The target is ribosomal protein L7Ae from Clostridium: MNNKFYNFLNITRKSGNVLIGYNKCEDAIKHGKMKLVMMTEDLSQNSKDKFTKYCYDRDITIIRDMDKEELNAYLCSKEIKIIGITDENMSNKLLDLWRTTNN

The starting antibody Fv, with heavy (HC) and light (LC) chains each numbered sequentially: VH: EVQLLESGGGLVQPGGSLRLSCAASGFTIYNYTMSWVRQAPGKGLEWVSAILWGGDSTYYADSVKGRFTISRDNSKNTLYLQMNSLRDEDTAVYYCAKGVQVIGSHSLYDWGQGTLVTVSS VL: DIQMTQSPSSLSASVGDRVTITCQASQDIGKYLNWYQQRPGKAPKLLIFEANFLMTGVPSRFSGSGSGTDFTFTISSLQPEDIATYYCQQSKSYPLTFGQGTKLEIK

Computed backbone of the complex, before any changes:
Amino acid sequence: MNNKFYNFLNITRKSGNVLIGYNKCEDAIKHGKMKLVMMTEDLSQNSKDKFTKYCYDRDITIIRDMDKEELNAYLCSKEIKIIGITDENMSNKLLDLWRTTNN
Amino acid sequence: EVQLLESGGGLVQPGGSLRLSCAASGFTIYNYTMSWVRQAPGKGLEWVSAILWGGDSTYYADSVKGRFTISRDNSKNTLYLQMNSLRDEDTAVYYCAKGVQVIGSHSLYDWGQGTLVTVSS
Amino acid sequence: DIQMTQSPSSLSASVGDRVTITCQASQDIGKYLNWYQQRPGKAPKLLIFEANFLMTGVPSRFSGSGSGTDFTFTISSLQPEDIATYYCQQSKSYPLTFGQGTKLEIK
């Protein structure tokens, strides 16, 4: 449905501004590089709670209910459960596109 | 450091109008859902209105719908509440509140200290 | 609209006591329930996010539990600085709604 969101997510990924996976996202958050965290609904509750606290403590926006099938279909990747955006302008654009379809 | 500073409260007669302001610092107001919450003297908390992050979508409590308008001026980083057709029951301390950054949750993290609105004939 | 019923409306307890406040939603809200503390003359402060997530800087004597419609807020060992009114709030949908509050006093 949100082709504009996922098209821009792919542009963001190709520009080197998407981190994929638990460890890379955790490291980027702790080193102050993270601007937006997005996770699928099937990420474990313990992992969701941990990242929610990390992002909350550091004023980082988090989305916790991405559709697993849409995300992975669009990125043509392994089973991705969590991604992070490290560029502020690209994170703001992705959030604007997310809002217009998931509000 | 996040700060929210309400102003514009005061004494007004029933049927009158008043505009509340909330000057925000330490964050960009456009990126957060912002709310007004009120508390009548000696009473509990009542949510009044919200304006959603990243846009102009708004929500209102039934008790104020059609009379109050929430808005923001992103260039001034300021939230507003225009209150028209005021009634005695609108007498309260009005708080400005910044939403959490957890998308899909409607939680109120940072609060101002409030501004008093008294509606009295 | 989702109605929030909070109990008791007031409570008096001694320092060191275990204090329990309950909150009931009129429909299933999952874990979307917050607890706020409001000290006399001050703005509310978010203590517990989404039923049981203790906010940073909040003492560990505070806790929350529950899901669905029934929620509990607990202070394990009451301290003098805990004099306040406590509110539950459902964070699931607009209009946002609060419980009536529980005024906590020290004997």

All structures and binding effects here are computed rather than measured.

## Variant 1

The binder receives HC Y30Q + HC K98H + HC I103S + LC F53G. In CDR-H3, HC Lys98 salt-bridges target Asp59, while HC Ile103 packs against target Thr61 and Ile63 and pairs backbones with Ile62. Both aromatics only graze the target. The predicted outcome is a steep decline in binding. No reliable pose emerges, so lost CDR-H3 contacts are only a plausible cause.

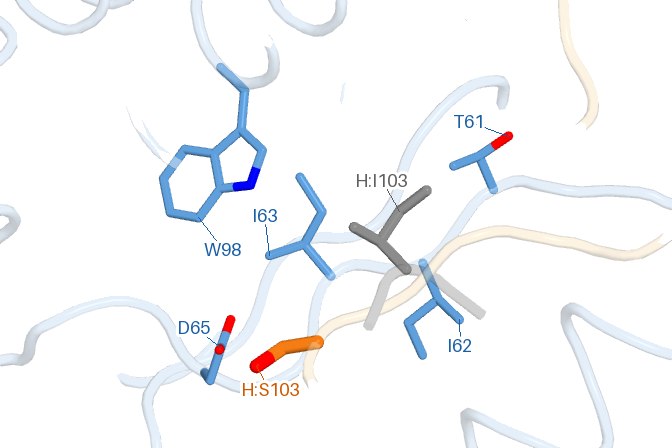
HC I103S overlaid on the earlier pose near target Thr61, Ile62 and Ile63, with the old side chain gray, the new orange and target residues blue. In every panel, a dashed line is a polar contact in that particular model; the text goes by what most predictions agree on, which may be fewer bonds.

## Variant 2

LC L54F enlarges a CDR-L2 leucine that brushes target Lys53. Carrying it, the Fv is expected to bind more weakly than the current lead, still the starting design. Its backbone now hydrogen-bonds to target Lys53, but LC Met55 loses its packing against target Tyr56, perhaps a poor trade.

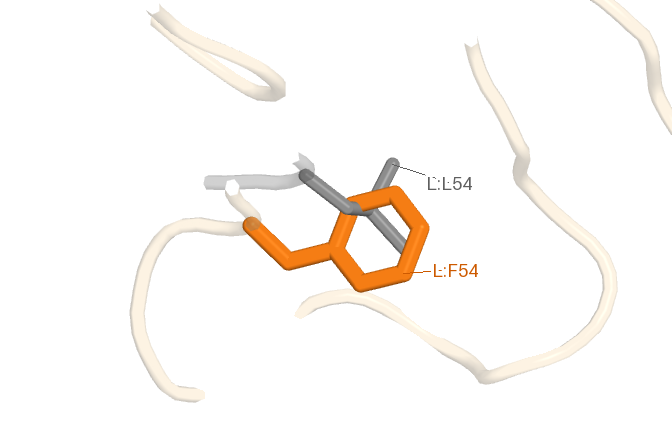
Close-up of LC L54F.

## Variant 3

HC W53F + HC Y109W changes a CDR-H2 tryptophan resting on target Leu95 and Arg99, and a CDR-H3 tyrosine against target Tyr56. The pair leaves the Fv a far weaker binder in the prediction. Without a dependable pose, contacts cannot apportion the blame.

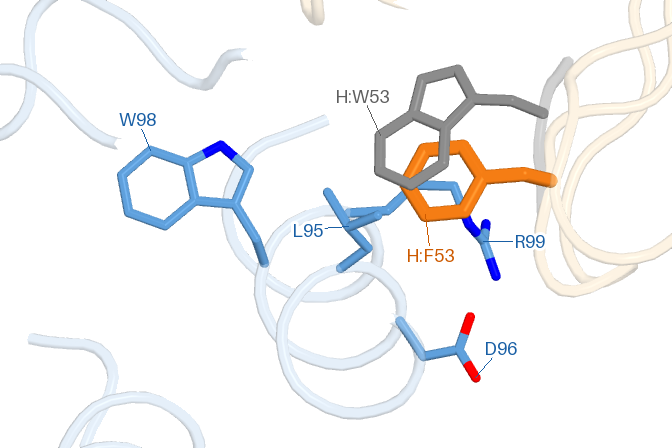
HC W53F near target Leu95, Trp98 and Arg99.

## Variant 4

HC Y109W is made alone, enlarging the ring against target Tyr56. The computed result is a decline. The tryptophan still packs there, so contacts don't explain the loss, though extra bulk may fit less comfortably.

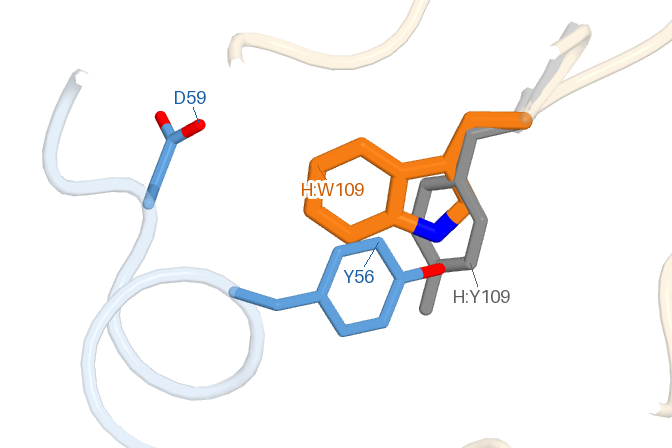
HC Y109W beside target Tyr56 and Asp59.

## Variant 5

HC Q101S shortens a CDR-H3 glutamine that lies against target Asp59 and Ile60, hydrogen-bonds to Thr61 and pairs backbones with Ile62. With it, predicted binding is about the same, and the current lead stays. Serine hydrogen-bonds to target Asp59 and keeps the backbone pairing, which may matter more than side-chain length.

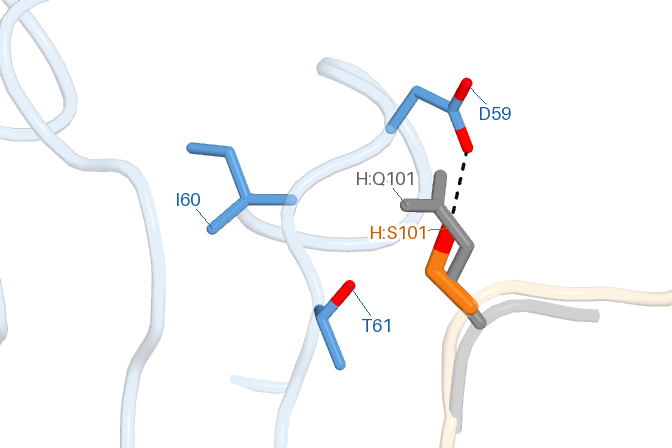
HC Q101S with target Asp59, Ile60 and Thr61.

## Variant 6

Next is HC Q101L + HC V102F + HC Y109L + LC E50Y. Besides the glutamine and tyrosine just discussed, this replaces HC Val102, nestled against target Ile62 and Arg64, and LC Glu50, salt-bridged to that arginine. The set leaves a much weaker predicted binder with no trustworthy pose. Removing a charge pair while crowding CDR-H3 could be responsible.

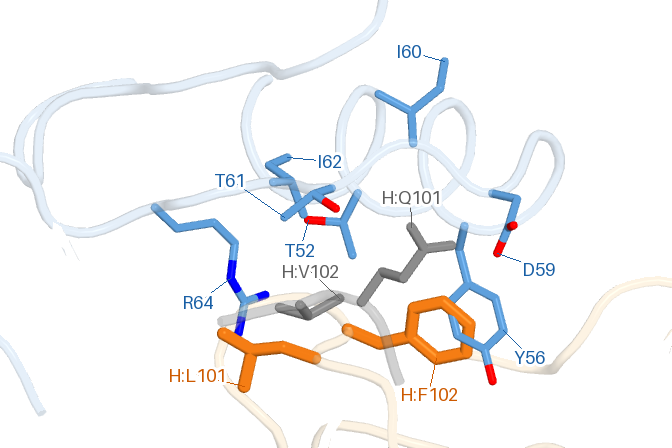
HC Q101L + HC V102F overlaid on the earlier pose, near target Asp59, Ile62 and Arg64.

## Variant 7

HC Y109K puts a flexible, positive side chain in place of the ring against target Tyr56. The modelled outcome is an improvement, and this becomes the current lead.

The lysine salt-bridges target Asp59 and hydrogen-bonds to the backbone of target Tyr56 and Asp57. HC Val102 and HC Ser107 pick up contacts with target Tyr56, while HC Tyr32 loses its hydrogen bond to target Asp59. An amine probably suits this cluster of carboxylate and carbonyl oxygens better than either aromatic ring.

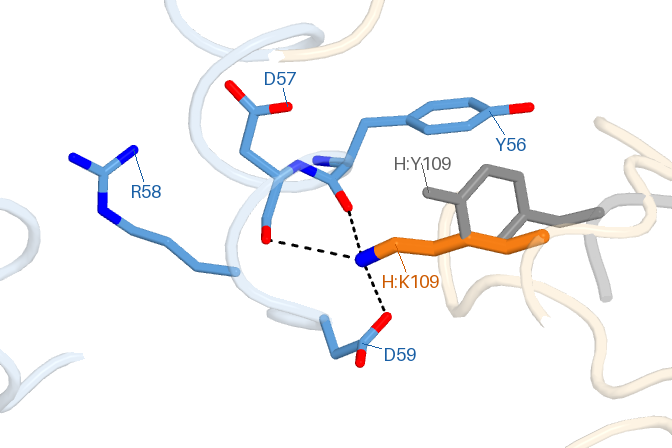
HC Y109K with target Tyr56, Asp57 and Asp59.

## Variant 8

This variant combines HC G54V + HC S57T + HC I103R + LC F49L. The HC Gly54 backbone hydrogen-bonds to target Arg99, HC Ser57 has no lasting partner, HC Ile103 lies along target residues 61–63, and framework LC Phe49 covers target Lys53 and Tyr56. Carrying these, the Fv is predicted to be far weaker than the current lead. Its placement is uncertain, but both sets that replace HC Ile103 fare badly, hinting that its hydrophobic packing matters.

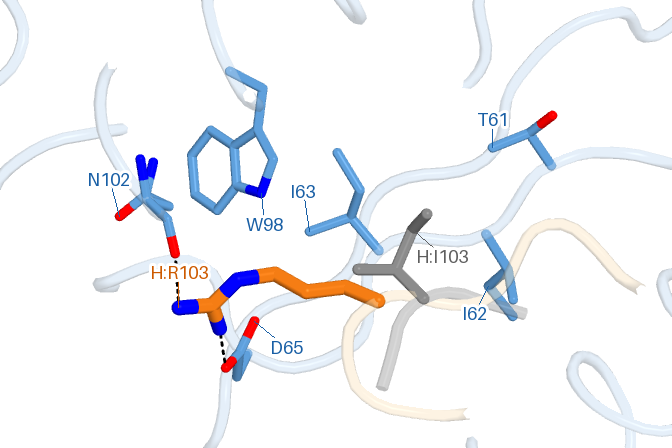
HC I103R near target Thr61, Ile62 and Ile63.

## Variant 9

HC Y30R + HC N31R + HC G99D + HC V100E adds positive charge to CDR-H1 and negative charge to CDR-H3. HC Tyr30 skims target Arg99, HC Val100 leans on target Tyr56, and the other two lack stable contacts. The swaps leave a stronger predicted binder, and all four carry forward.

HC Arg30 salt-bridges target Asp96 and packs against Asn92. HC Arg31 hydrogen-bonds to target Ser91, Asn92 and the Lys35 backbone. Neither acid finds a steady partner here, so the long arginines reaching a polar helix face are the likelier explanation, though this variant cannot separate the four.

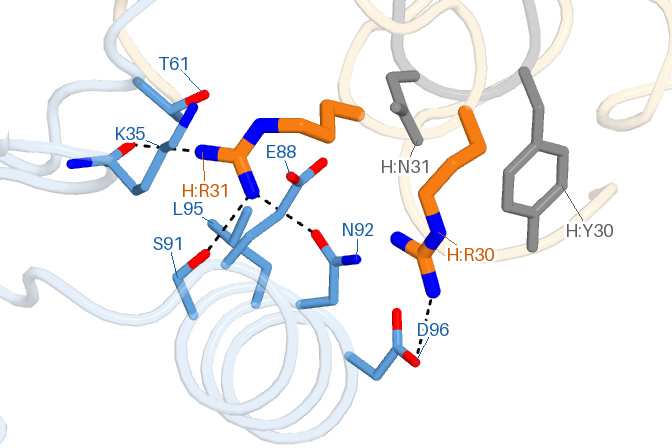
HC Y30R + HC N31R with target Lys35, Ser91, Asn92 and Asp96.

## Variant 10

The swap is HC G54R, at a CDR-H2 glycine now only marginally touching target Asp96 and Arg99. The computed outcome is essentially no change, so it is not kept. The arginine salt-bridges target Asp96, but HC Trp53 loses its packing with target Trp98 and its backbone hydrogen bond to Arg99, possibly cancelling the gain.

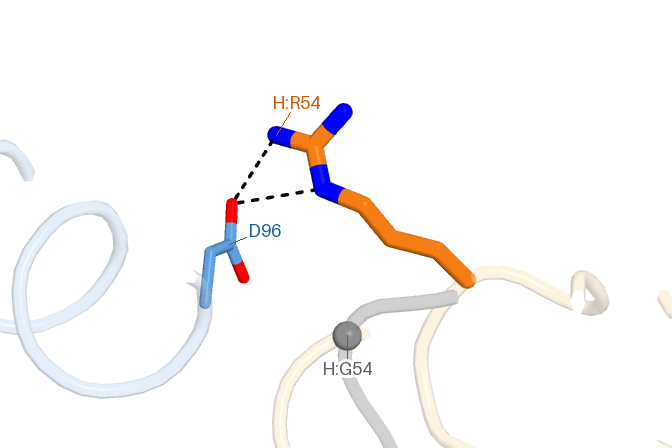
HC G54R beside target Asp96, with the old binder overlaid on the new pose.

## Variant 11

The swaps are HC R30Y + HC K109R + LC M55R + LC Y94W. HC Arg30 engages target Asn92 and Asp96, HC Lys109 and LC Met55 rest against target Tyr56, and LC Tyr94 has no regular contact. With these, the Fv is expected to bind less well than the current lead.

HC Arg109 salt-bridges target Asp59, but HC Tyr30 and LC Arg55 hardly reach the target. HC Arg31 turns to target Asp96, abandoning Lys35 and Ser91. Disrupting that CDR-H1 network may contribute to the loss.

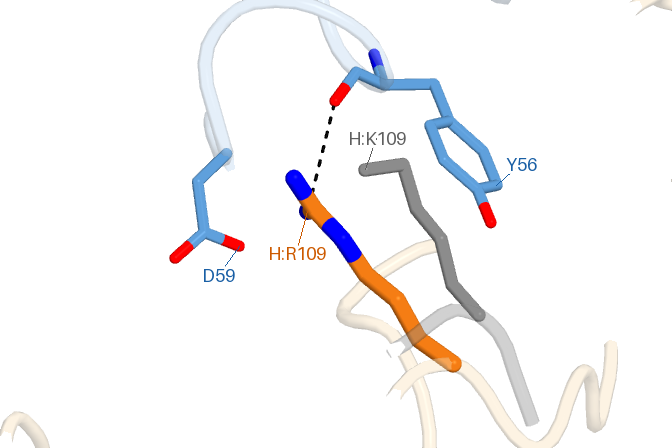
HC K109R with target Tyr56 and Asp59.

## Variant 12

Here the set is HC Y32F + HC L52Y + HC S105L + LC F53W. In the current lead, HC Tyr32 again hydrogen-bonds to target Asp59, HC Leu52 and HC Ser105 brush target Arg99 and Arg64 respectively, and LC Phe53 spans target Asp49, Thr52 and Lys53. The set leaves the binder weaker, as modelled.

HC Tyr52 gains packing against target Arg99, but HC Phe32 lacks the bonding hydroxyl and LC Trp53 retains only target Asp49. The larger ring may sit poorly on that helix.

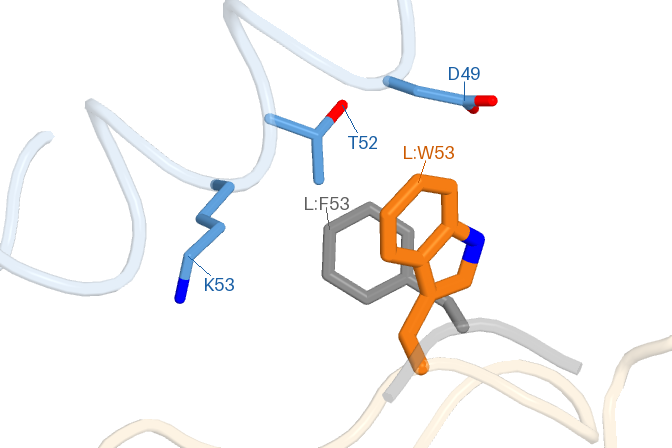
LC F53W with target Asp49, Thr52 and Lys53.

## Variant 13

HC Y32F + HC L52G + LC F49M + LC F53V revisits three of those positions, plus the framework ring against target Tyr56. The predicted outcome is little change, and the current lead stands.

HC Phe32 packs against target Asp59, LC Met49 keeps target Tyr56, and LC Val53 loses contact. HC Arg31 switches partners to target Thr61 and Glu88. The lost hydroxyl and light-chain rings therefore seem dispensable, at least in this combination.

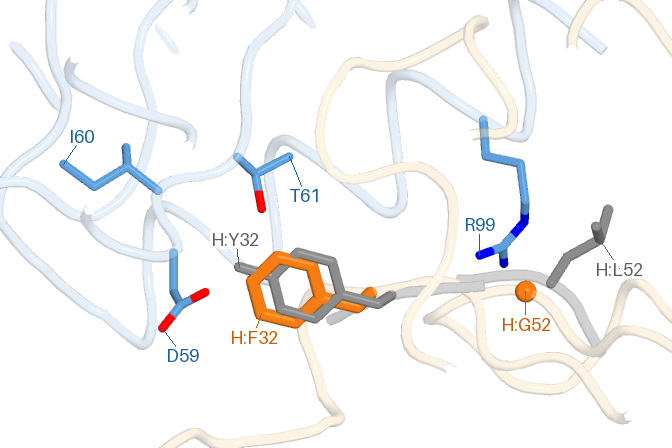
HC Y32F + HC L52G near target Asp59, Thr61 and Arg99.

## Variant 14

HC R31N reverts only the arginine that bonds to target Lys35, Ser91 and Asn92. Carrying it, the Fv is predicted to be weaker than the current lead. Asparagine keeps just the hydrogen bond to target Asn92. This isolates a contribution from HC Arg31, probably through its reach and multiple donors.

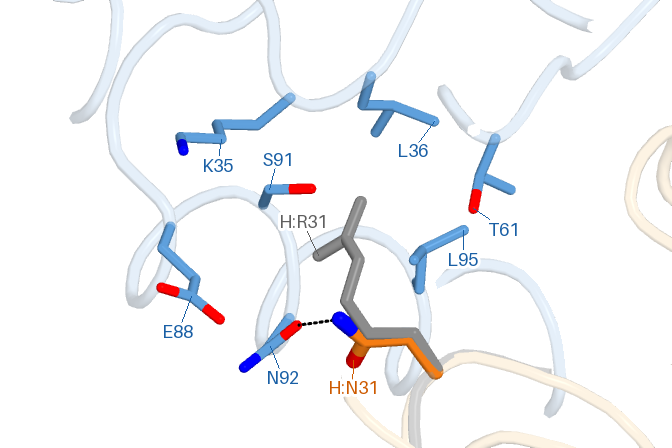
HC R31N with target Lys35, Ser91 and Asn92.

## Variant 15

HC R31G + LC Y32K removes that same side chain and replaces a CDR-L1 tyrosine grazing target Arg64. The pair leaves computed binding far weaker. Glycine scarcely meets target Asn92 and Leu95, and the lysine finds no stable partner. Losing all the arginine's hydrogen bonds fits the larger drop, although the light-chain swap may share responsibility.

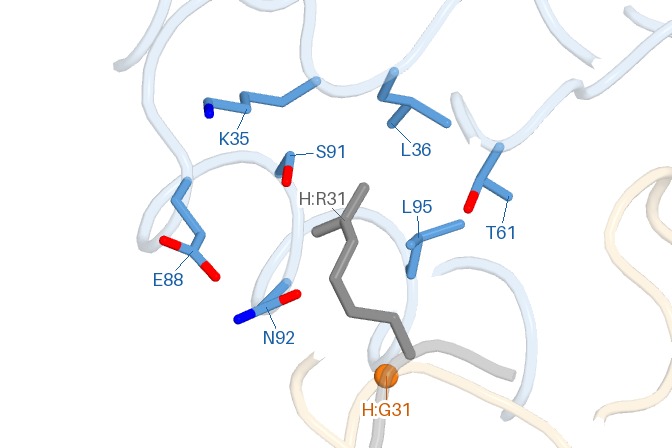
HC R31G near target Lys35, Asn92 and Leu95.

## Variant 16

HC W53F + HC V102A trims two side chains. HC Trp53 contacts target Leu95, Trp98 and Arg99, while HC Val102 touches target Tyr56, Ile62 and Arg64. The predicted outcome is an improvement, and both are kept.

HC Phe53 retains target Leu95 and Arg99, and HC Ala102 retains target Tyr56. HC Ser107, LC Phe49 and LC Leu54 gain contacts with target Tyr56, Thr52 and Lys53, respectively. Less bulk may let the Fv settle against that helix. Neither swap is tested alone, and HC W53F also appears in the poorly performing variant 3, so context probably matters.

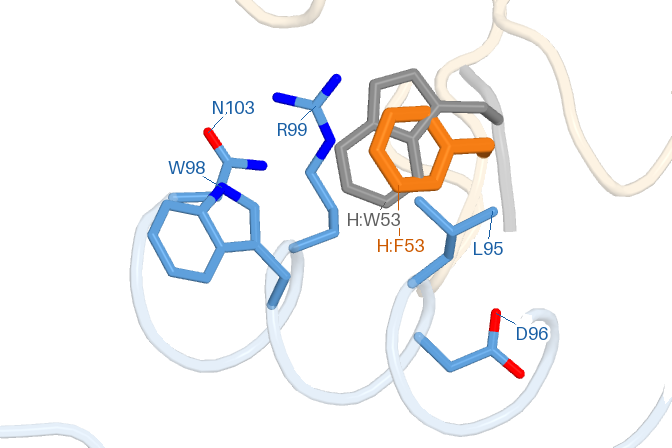
HC W53F with target Leu95, Trp98 and Arg99.

## What the predictions favor

Variant 16 is the best overall, with far stronger predicted binding than the start. It carries HC Y30R + HC N31R + HC W53F + HC G99D + HC V100E + HC V102A + HC Y109K.

Final sequence: VH: EVQLLESGGGLVQPGGSLRLSCAASGFTIRRYTMSWVRQAPGKGLEWVSAILFGGDSTYYADSVKGRFTISRDNSKNTLYLQMNSLRDEDTAVYYCAKDEQAIGSHSLKDWGQGTLVTVSS VL: DIQMTQSPSSLSASVGDRVTITCQASQDIGKYLNWYQQRPGKAPKLLIFEANFLMTGVPSRFSGSGSGTDFTFTISSLQPEDIATYYCQQSKSYPLTFGQGTKLEIK

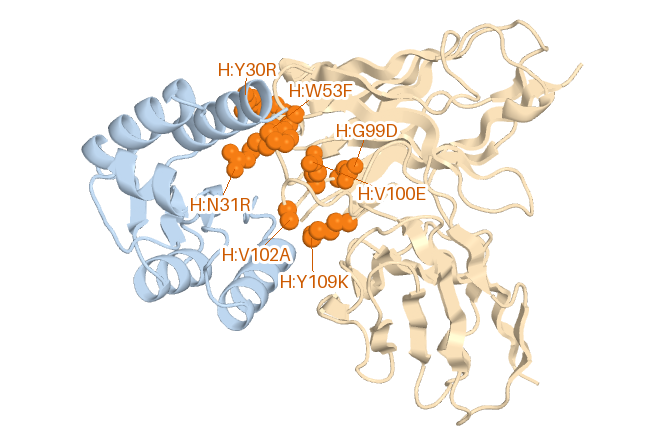
The final complex, with the target pale blue, the binder pale orange and side chains that differ from the start as orange spheres.

The predictions favor a CDR-H3 that pairs backbones with target Ile62 through HC positions 101 and 103, with glutamine or serine at the first and probably a hydrophobe at the second. Around it, they favor long, positive side chains: HC Lys98 and HC Lys109 at target Asp59, HC Arg30 at target Asp96, and HC Arg31 at target Ser91 and Asn92. Single swaps directly support HC Lys109 and HC Arg31.

In the final model, acids meet the target's arginines, LC Glu50 at Arg64 and HC Glu100 at Arg99. HC Phe53 supplies a ring against target Leu95, while small HC Ala102 and hydrophobic LC Phe49 cover target Tyr56.

The predictions discourage shortening HC Arg31 or placing bulky rings at HC 109 or LC 54. Less certainly, they argue against polar replacements for HC Ile103, and a new salt bridge seems to offer little when neighboring contacts are lost with it.